Side-chain swaps in a nanobody designed against cytosine deaminase

The target was cytosine deaminase from Teratosphaeriaceae: MDDDKFFAIALEEAKKGFQDGGVPIGAVLVSKDGQMLGKGCNKRVQEGSVTKHGEMSALEASSPGTGLPPPATIYKGATMYSTLLPCVMCTGACLLYGIGRVVYGSGADQNLKFDTVKILESYGVETACLSNRESEEMMARWVRENPERYGREPWAEG

The starting nanobody, numbered sequentially along its chain, was: EVQLVESGGGLVQPGGSLTLSCAASGFDFDVYNMAWYRQAPGKKRELVAGVSMTGSTKYMDSVKGRFTISRDNAKNSVYLQMNSLRAEDTAVYYCAARLIFGSYSILRYWGQGTLVTVSS

Predicted structure:
């Protein structure tokens, strides 16, 4: 599995989202056999969505959008690439679909309420941090440019 | 490399004062909410005080009126002035940087901590 190649695709999804004024978090879902199943970016701003994180957008994009979704077996052992550490919602989606590996760009913070790395690993999901400074710097730039959307609940835990 | 380096801890008598400092480097300090947490032996780490990127502050109830948090963006530093110290303030104090998205913390960096001991 070429983590640098697929992570670069996730980072490009984050950049596309940023160009649209959105939160610059991107993701790519890759099958066990190395086939890209879907990609996407956070759509909180663009679509007013509370659930369309980058990981959720990538998972949704793996479906044709009409008719039956693909068999869930295509997700078993897949790798989720995300520019930032997945939150508890996206972690739950990874567990539900049998994703075997999560590779993330940055996430120096542990959520005190939900240690999502520990949660993933406790269910046998491999995790790897690439320590990608570009993904963090893009997030910081977005916050600087969007102060009205940042810090509405600056002391929220969780 | 992200670094948060705390200083100013030590031994102080009840009723005394200390100033904690935290020097930050390796990230865009201005956009992070800065905070002090503390952890006493056998207890959970708890938020003591915070100062947002816009300067708004928060304090835990037991320190309100005694502790003052401030930040100096020109020096990439955050401070905790602790007055009227009590034995129950004894703990390791940690500087933290929080980049918050929406209702949730997305990124948080921790310092290594500085020990404050309040005893006669």
């Amino acid at each position: 599995m070429d983590d640098d190649k697929f992570f670069a695709i996730a980072l490009e999804e984050a950049k596309k989202g940023f160009q649209d004024g959105g939160v610059p978090i991107g993701a790519v879902l890759v099958s066990k056999d190395g086939q890209m199943l879907g990609k996407g970016c956070n759509k909180r701003v663009q679509e007013g969505s509370v659930t369309k994180h980058g990981e959720m957008s990538a998972l949704e994009a793996s479906s044709p959008g009409t008719g039956l979704p693909p068999p869930a077996t295509i997700y078993k052992g897949a790798t989720m690439y995300s520019t930032l550490l997945p939150c508890v919602m996206c972690t739950g989606a990874c567990l539900l679909y049998g994703i075997g590996r999560v590779v993330y760009g940055s996430g120096a913070d542990q959520n005190l309420k939900f240690d999502t790395v520990k949660i993933l690993e406790s269910y046998g999901v491999e995790t790897a941090c690439l320590s990608n400074r570009e993904s963090e710097e893009m997030m910081a730039r977005w916050v600087r440019e969007n102060p009205e959307r940042y810090g509405r609940e600056p002391w929220a835990e969780g | 490399e992200v670094q948060l380096v705390e200083s100013g801890g030590g031994l102080v008598q009840p009723g005394g004062s200390l100033t904690l400092s935290c020097a930050a480097s390796g990230f865009d300090f201005d956009v992070y909410n800065m905070a002090w947490y503390r952890q006493a032996p056998g207890k959970k780490r708890e938020l003591v005080a915070g100062v947002s990127m816009t300067g708004s502050t928060k304090y835990m109830d037991s320190v309100k009126g005694r502790f003052t948090i401030s930040r100096d963006n020109a020096k990439n530093s955050v401070y905790l002035q602790m007055n009227s110290l009590r034995a129950e303030d004894t703990a390791v104090y940690y500087c933290a940087a929080r980049l918050i998205f929406g209702s949730y913390s997305i990124l948080r960096y921790w310092g290594q901590g500085t020990l404050v001991t309040v005893s006669s």

All structures and effects on binding described here came from computational prediction, not from laboratory measurement.

The first trial made R108L+Y109W in CDR3 of the starting nanobody. Relative to this parent, the pair weakened the predicted association with the target. Binder R108 had formed a salt bridge with target D109 and rested against target L112, while binder Y109 had hydrogen-bonded to target E136. The variant could not be placed reliably, so its contacts were unknown. Losing those polar links may have mattered, but neither swap could be blamed individually.

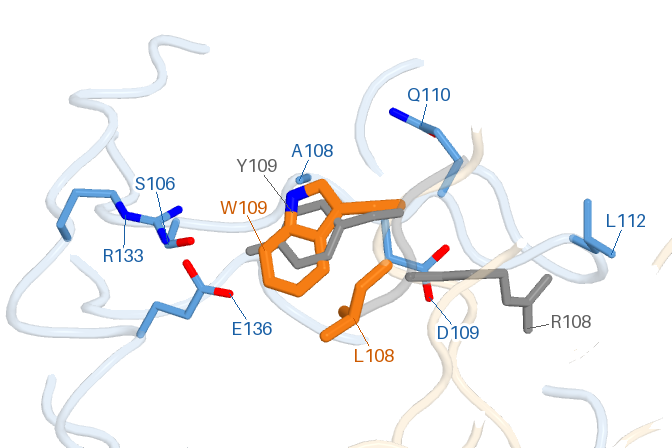
R108L+Y109W is laid onto the parent's pose near target D109, L112 and E136, with old side chains in gray, new ones in orange and target residues in blue. Throughout, dashed lines are the polar contacts of just the one model drawn; the text goes by what most predictions agree on, which may be fewer bonds.

The second trial made V31Y in CDR1, and the predicted outcome for engagement of the target was a loss. The valine had sat against A140 and R144 on a target helix, with its backbone hydrogen-bonded to target Y150. No dependable arrangement emerged for the tyrosine variant. A position so close to a helix plausibly had room for a short branched side chain but not for an aromatic ring.

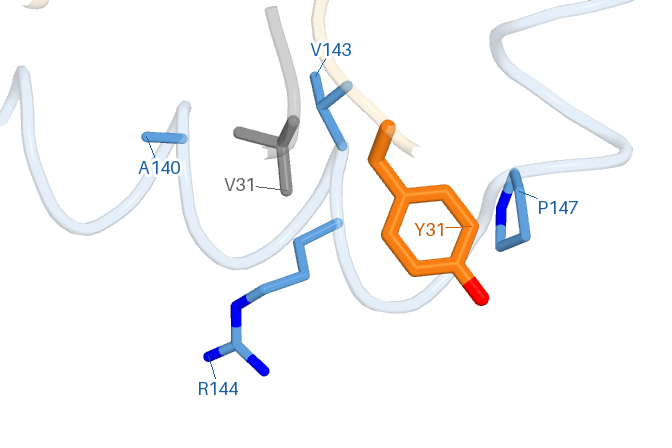
V31Y is shown beside target A140, V143, R144 and P147.

The third trial tested the CDR3 mutant L99F, and predicted binding was diminished. The leucine had lain against target M139 and V143, a nonpolar patch on the same helix. Phenylalanine is also hydrophobic, but larger and flatter, so shape was a likely problem. The variant's placement was too uncertain to confirm this, and the starting design remained the parent.

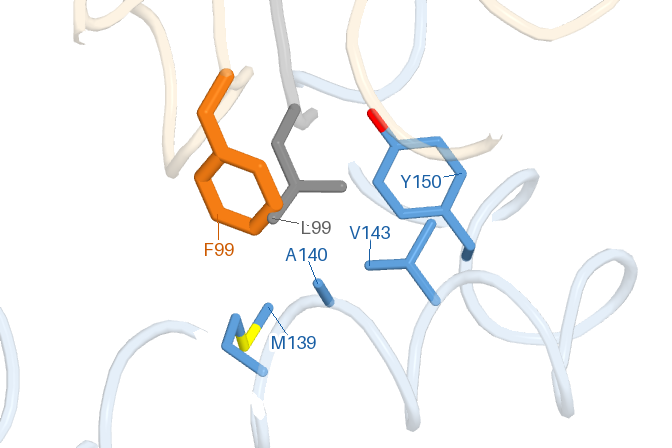
L99F is shown with target M139, A140, V143 and Y150.

The fourth trial made R108M, which greatly strengthened the predicted association relative to the parent. The salt bridge to target D109 disappeared, and the methionine only grazed target A108 and L112, so new contacts did not explain the gain. Perhaps stripping water from arginine's charge beside a leucine had cost more than the salt bridge repaid. The first trial had also removed that charge, but with a branched replacement and a second swap, either of which might have masked a benefit. R108M was carried forward.

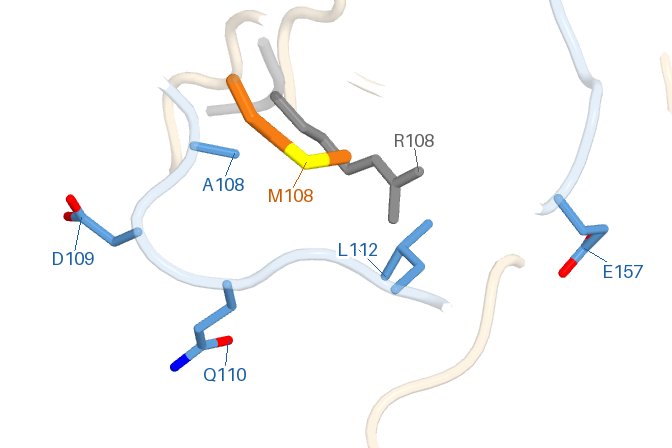
R108M is shown near target A108, D109 and L112.

The fifth trial made S103G in CDR3, and the computed outcome for engagement was essentially no change. The serine had brushed target A156, E157 and G158, and the glycine made similarly faint contact with target E153 and A156. Elsewhere, binder I106 lost its packing against target L84. One marginal set of contacts had apparently been traded for another, and the parent was kept.

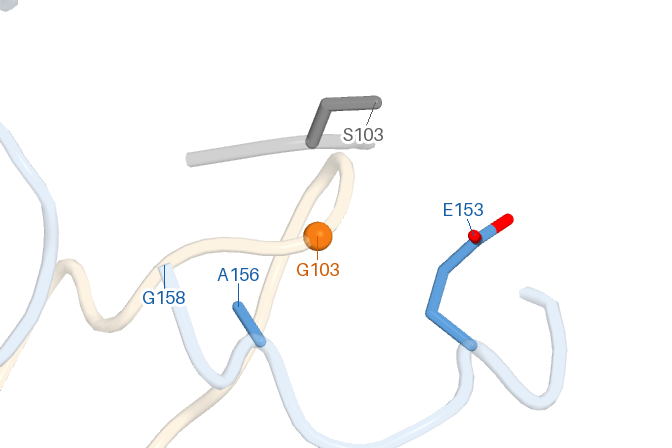
S103G is shown with target E153, A156 and G158.

The sixth trial tested the mutant T54R+F101L, and predicted binding was enhanced. In CDR2, T54 had made no consistent contact, whereas the longer arginine hydrogen-bonded to the backbone of target P147 and G151 and lay against target R152. Arginine's hydrogen-bond donors pair well with exposed backbone carbonyls. In CDR3, F101 had contacted target V23, M139, W142 and Y150, while the smaller leucine settled against target V23 and R44. This trial alone could not divide the credit, and both swaps entered the parent.

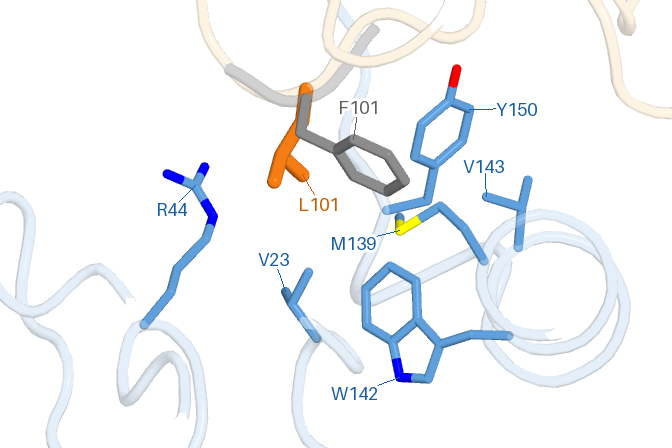
F101L is shown among target V23, R44, M139, W142 and Y150.

The seventh trial made R98Y+L101F, which greatly weakened the modelled association relative to the parent. Binder R98 had only skimmed target Y150, W155, E157 and G158, and the tyrosine packed against W155. The restored phenylalanine kept target V23 but exchanged target R44 for Y150. The nanobody shifted, bringing its S52 and S56 to target E153, while its Y37 and M108 lost target L112 and its L107 lost target L84. The lost nonpolar packing may have outweighed the additions, though the roles of the two swaps could not be separated here.

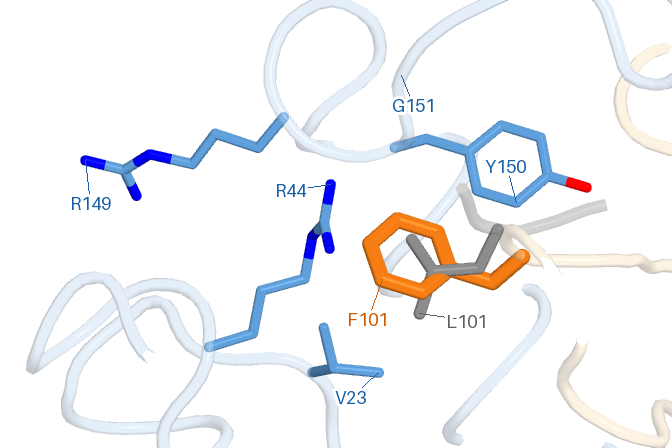
L101F is shown near target V23, R44 and Y150.

The eighth trial made S103G again, now in the parent carrying T54R+F101L+R108M, and the predicted outcome for engagement was an improvement. The serine had hardly reached target E157, whereas the glycine's backbone hydrogen-bonded to target E153. Glycine allows backbone angles that other residues resist, which may have let the loop turn toward this partner. The same swap had been neutral earlier, so its value appeared to depend on the surrounding sequence. S103G joined the parent.

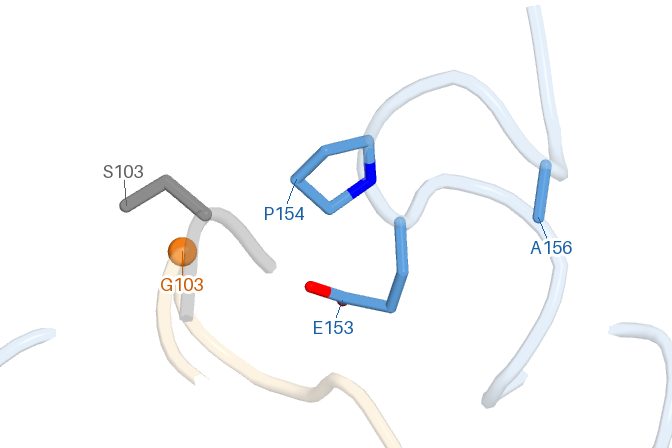
S103G is shown beside target E153, P154 and A156.

The ninth trial tested the mutant L101F alone, and predicted binding was sharply diminished. Where leucine had touched target V23 and R44, the ring contacted target V23, M139, W142, Y150 and W155, and the nanobody moved. Binder S105 gained a hydrogen bond to target D109, but binder G26 and R54 lost theirs to target R133 and P147, respectively, and binder L99 left target M139. The ring's richer local packing seemed to come at the expense of the wider interface. This comparison isolated a preference for leucine over phenylalanine, and leucine stayed.

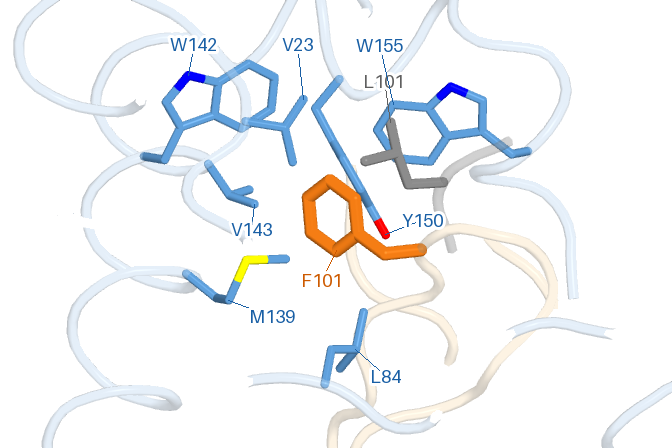
L101F is shown among target V23, M139, W142, Y150 and W155.

The tenth trial combined a CDR2 swap with a CDR3 swap, V51Y+S105Q. Relative to the parent, they greatly weakened the predicted association. Binder position 51 grazed target W155 both before and after, and the glutamine merely spread serine's light contact with target N111 to Q110 and L112. Binder Y104 gained a hydrogen bond to target H53, but binder M53, L99 and I100 lost their packing against target V143, M139 and W155, respectively. One or both larger side chains probably disturbed the fit without adding a firm contact of their own.

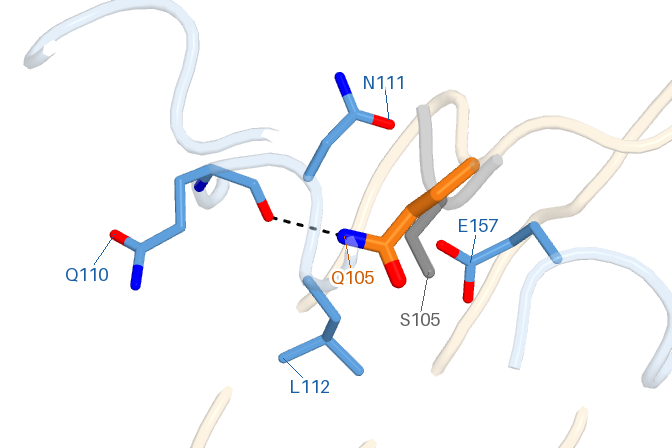
S105Q is shown near target Q110, N111 and L112.

The eleventh trial made R98Y alone, and the computed outcome for engagement was a loss. The arginine had lightly touched target L112 and W155, and the tyrosine only brushed W155. The larger changes lay elsewhere. Binder R45, L107 and M108 gained contacts with target Q110, A108 and L84, respectively. Meanwhile binder D30 lost its salt bridge to target R144, and binder L99 and L101 lost target V143 and R44. The arginine may therefore have helped indirectly, by supporting the shape of CDR3, and it was retained.

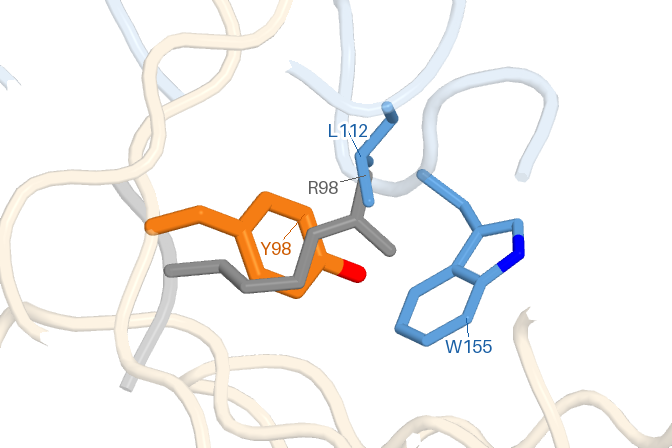
R98Y is shown with target L112 and W155.

The twelfth trial tested the mutant L101F+Y104D, and modelled binding was greatly diminished. The phenylalanine kept target V23 and R44 and added target W142 and Y150. Binder Y104 had packed against target H53 and C87, but the aspartate left them and scarcely reached target N111 and G158. A new backbone hydrogen bond between binder I106 and target A108 did not compensate. A short, charged side chain was probably a poor substitute for the tyrosine ring, although L101F alone had already caused a large predicted loss.

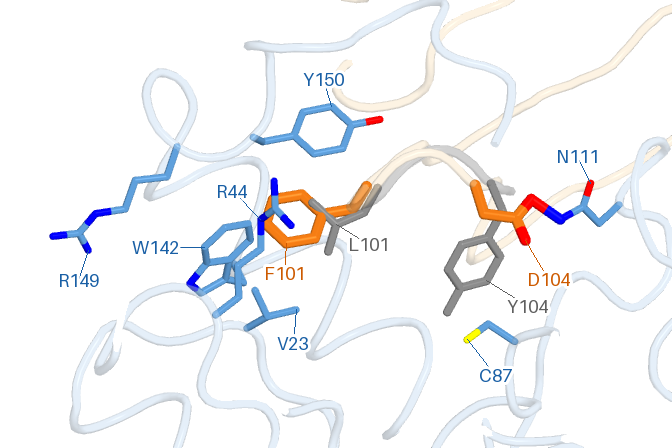
L101F+Y104D is shown with target V23, R44, C87, N111, W142 and Y150.

The thirteenth trial made N33I+L101F, which weakened the predicted association relative to the parent. In CDR1, isoleucine kept the asparagine's contact with target W155 and added target P154. The phenylalanine added target M139, W142 and Y150 to leucine's partners. However, binder M53 and I100 lost their packing against target V143 and W155, and binder R54 lost its hydrogen bond to target P147. The drop was milder than with L101F alone, hinting that a nonpolar residue suited position 33, but N33I was not tested by itself.

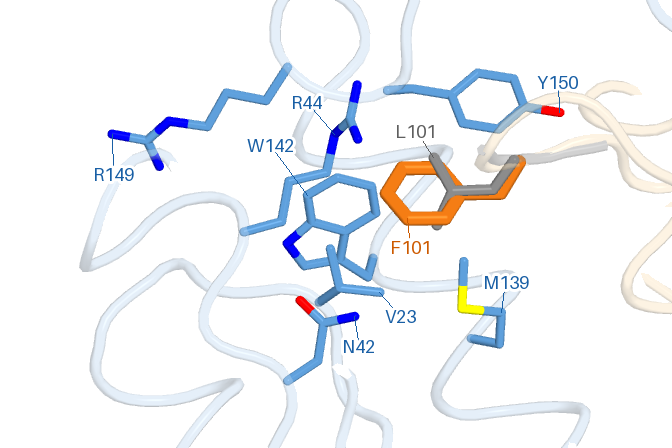
L101F is shown beside target V23, R44, M139, W142 and Y150.

The fourteenth trial made L107F in CDR3, and the predicted outcome for engagement was a large loss. The leucine had nestled among target L84, S106, E136 and M139. Phenylalanine kept all of these and added target G107, yet binder L101, Y104 and Y109 lost their packing against target R44, C87 and E136, respectively. Leucine probably filled this hollow already, so that extra bulk displaced other parts of the loop.

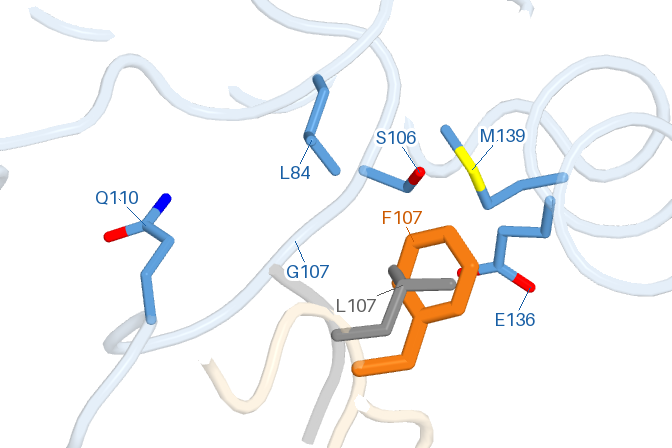
L107F is shown among target L84, S106, G107, E136 and M139.

The fifteenth trial tested the mutant L101I+G102R, and computed binding was greatly diminished. The isoleucine lay against target M139 and W155 in place of V23 and R44. Binder G102 had used its backbone to hydrogen-bond to target E153. The arginine instead packed against target I25 and C87, hydrogen-bonded to target H53 and the backbone of target L85, and formed a salt bridge with target E55. These attractive-looking contacts belonged to a different binding arrangement, which presumably fitted less well overall. Either swap could have driven the rearrangement, and neither was kept.

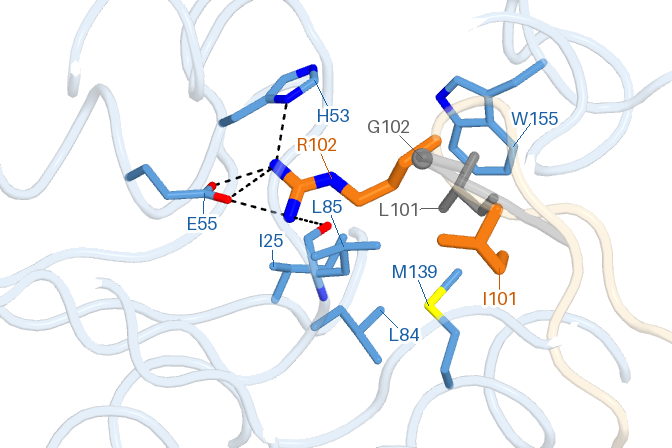
L101I+G102R is shown near target I25, H53, E55, M139 and W155, with the parent laid onto the variant's pose.

The sixteenth trial made S56I in CDR2, which greatly weakened the predicted association relative to the parent. Both residues only skimmed target W155, so local contacts offered no explanation. The nanobody shifted, however. Binder G26 lost its backbone hydrogen bond to target R133, and binder L99 and L101 lost target V143 and R44. A bulky nonpolar residue at the edge of the interface may have favored a poorer seating.

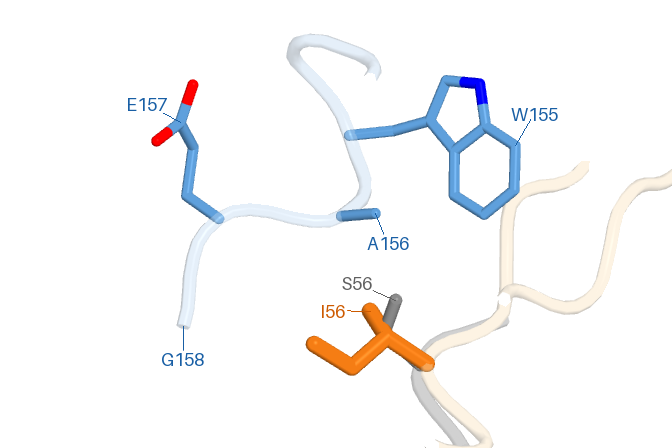
S56I is shown near target W155, A156, E157 and G158.

The best design overall carried T54R+F101L+S103G+R108M. Its interface was modelled with confidence, and it was predicted to bind far better than the starting nanobody.

Its sequence was: EVQLVESGGGLVQPGGSLTLSCAASGFDFDVYNMAWYRQAPGKKRELVAGVSMRGSTKYMDSVKGRFTISRDNAKNSVYLQMNSLRAEDTAVYYCAARLILGGYSILMYWGQGTLVTVSS

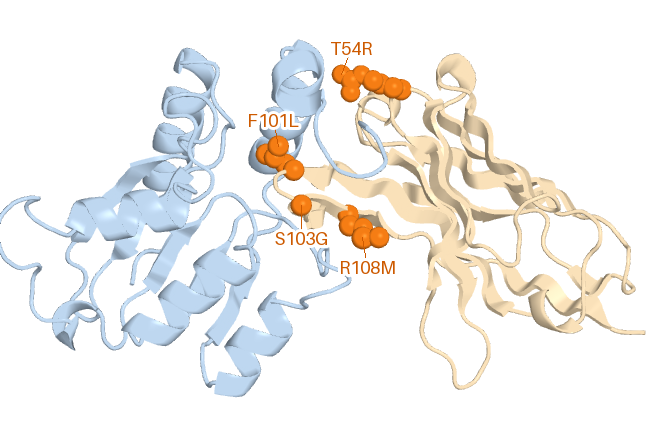
The whole final complex is shown with the target in pale blue, the binder in pale orange and the side chains changed by T54R+F101L+S103G+R108M as orange spheres.

Taken together, the predictions favored a CDR3 that met this target with medium-sized nonpolar side chains. Binder L99 lay on target M139 and V143, binder L101 on target V23 and R44, and binder L107 among target L84, S106, E136 and M139. Leucine was preferred to phenylalanine at each. The favored loop also had glycines at 102 and 103, whose backbones bonded to target E153, and tyrosines at 104 and 109, the former against target H53 and C87 and the latter against target E136. Methionine was strongly preferred to arginine at binder position 108, despite the lost salt bridge.

Around that loop, the favored design set a compact V31 against the target helix and acidic D28 and D30 beside target R144. Binder G26 bonded to target R133, and the long donor side chain of binder R54 reached the backbone of target P147. Binder M53 covered target V143 and Y150, binder Y37 met target L112, and binder N33, K58 and I100 gathered around target W155. Several of these positions were never varied, so their support came from modelled contacts alone.

The predictions argued against tyrosine at binder positions 31 and 98, phenylalanine at 99, 101 and 107, and isoleucine at 56. Y109W, R108L, V51Y, S105Q, Y104D, N33I, L101I and G102R appeared only in unfavorable pairs, which left their individual effects unresolved. In general, the predictions favored side chains that preserved the fit of the whole interface over larger ones that gained contacts locally.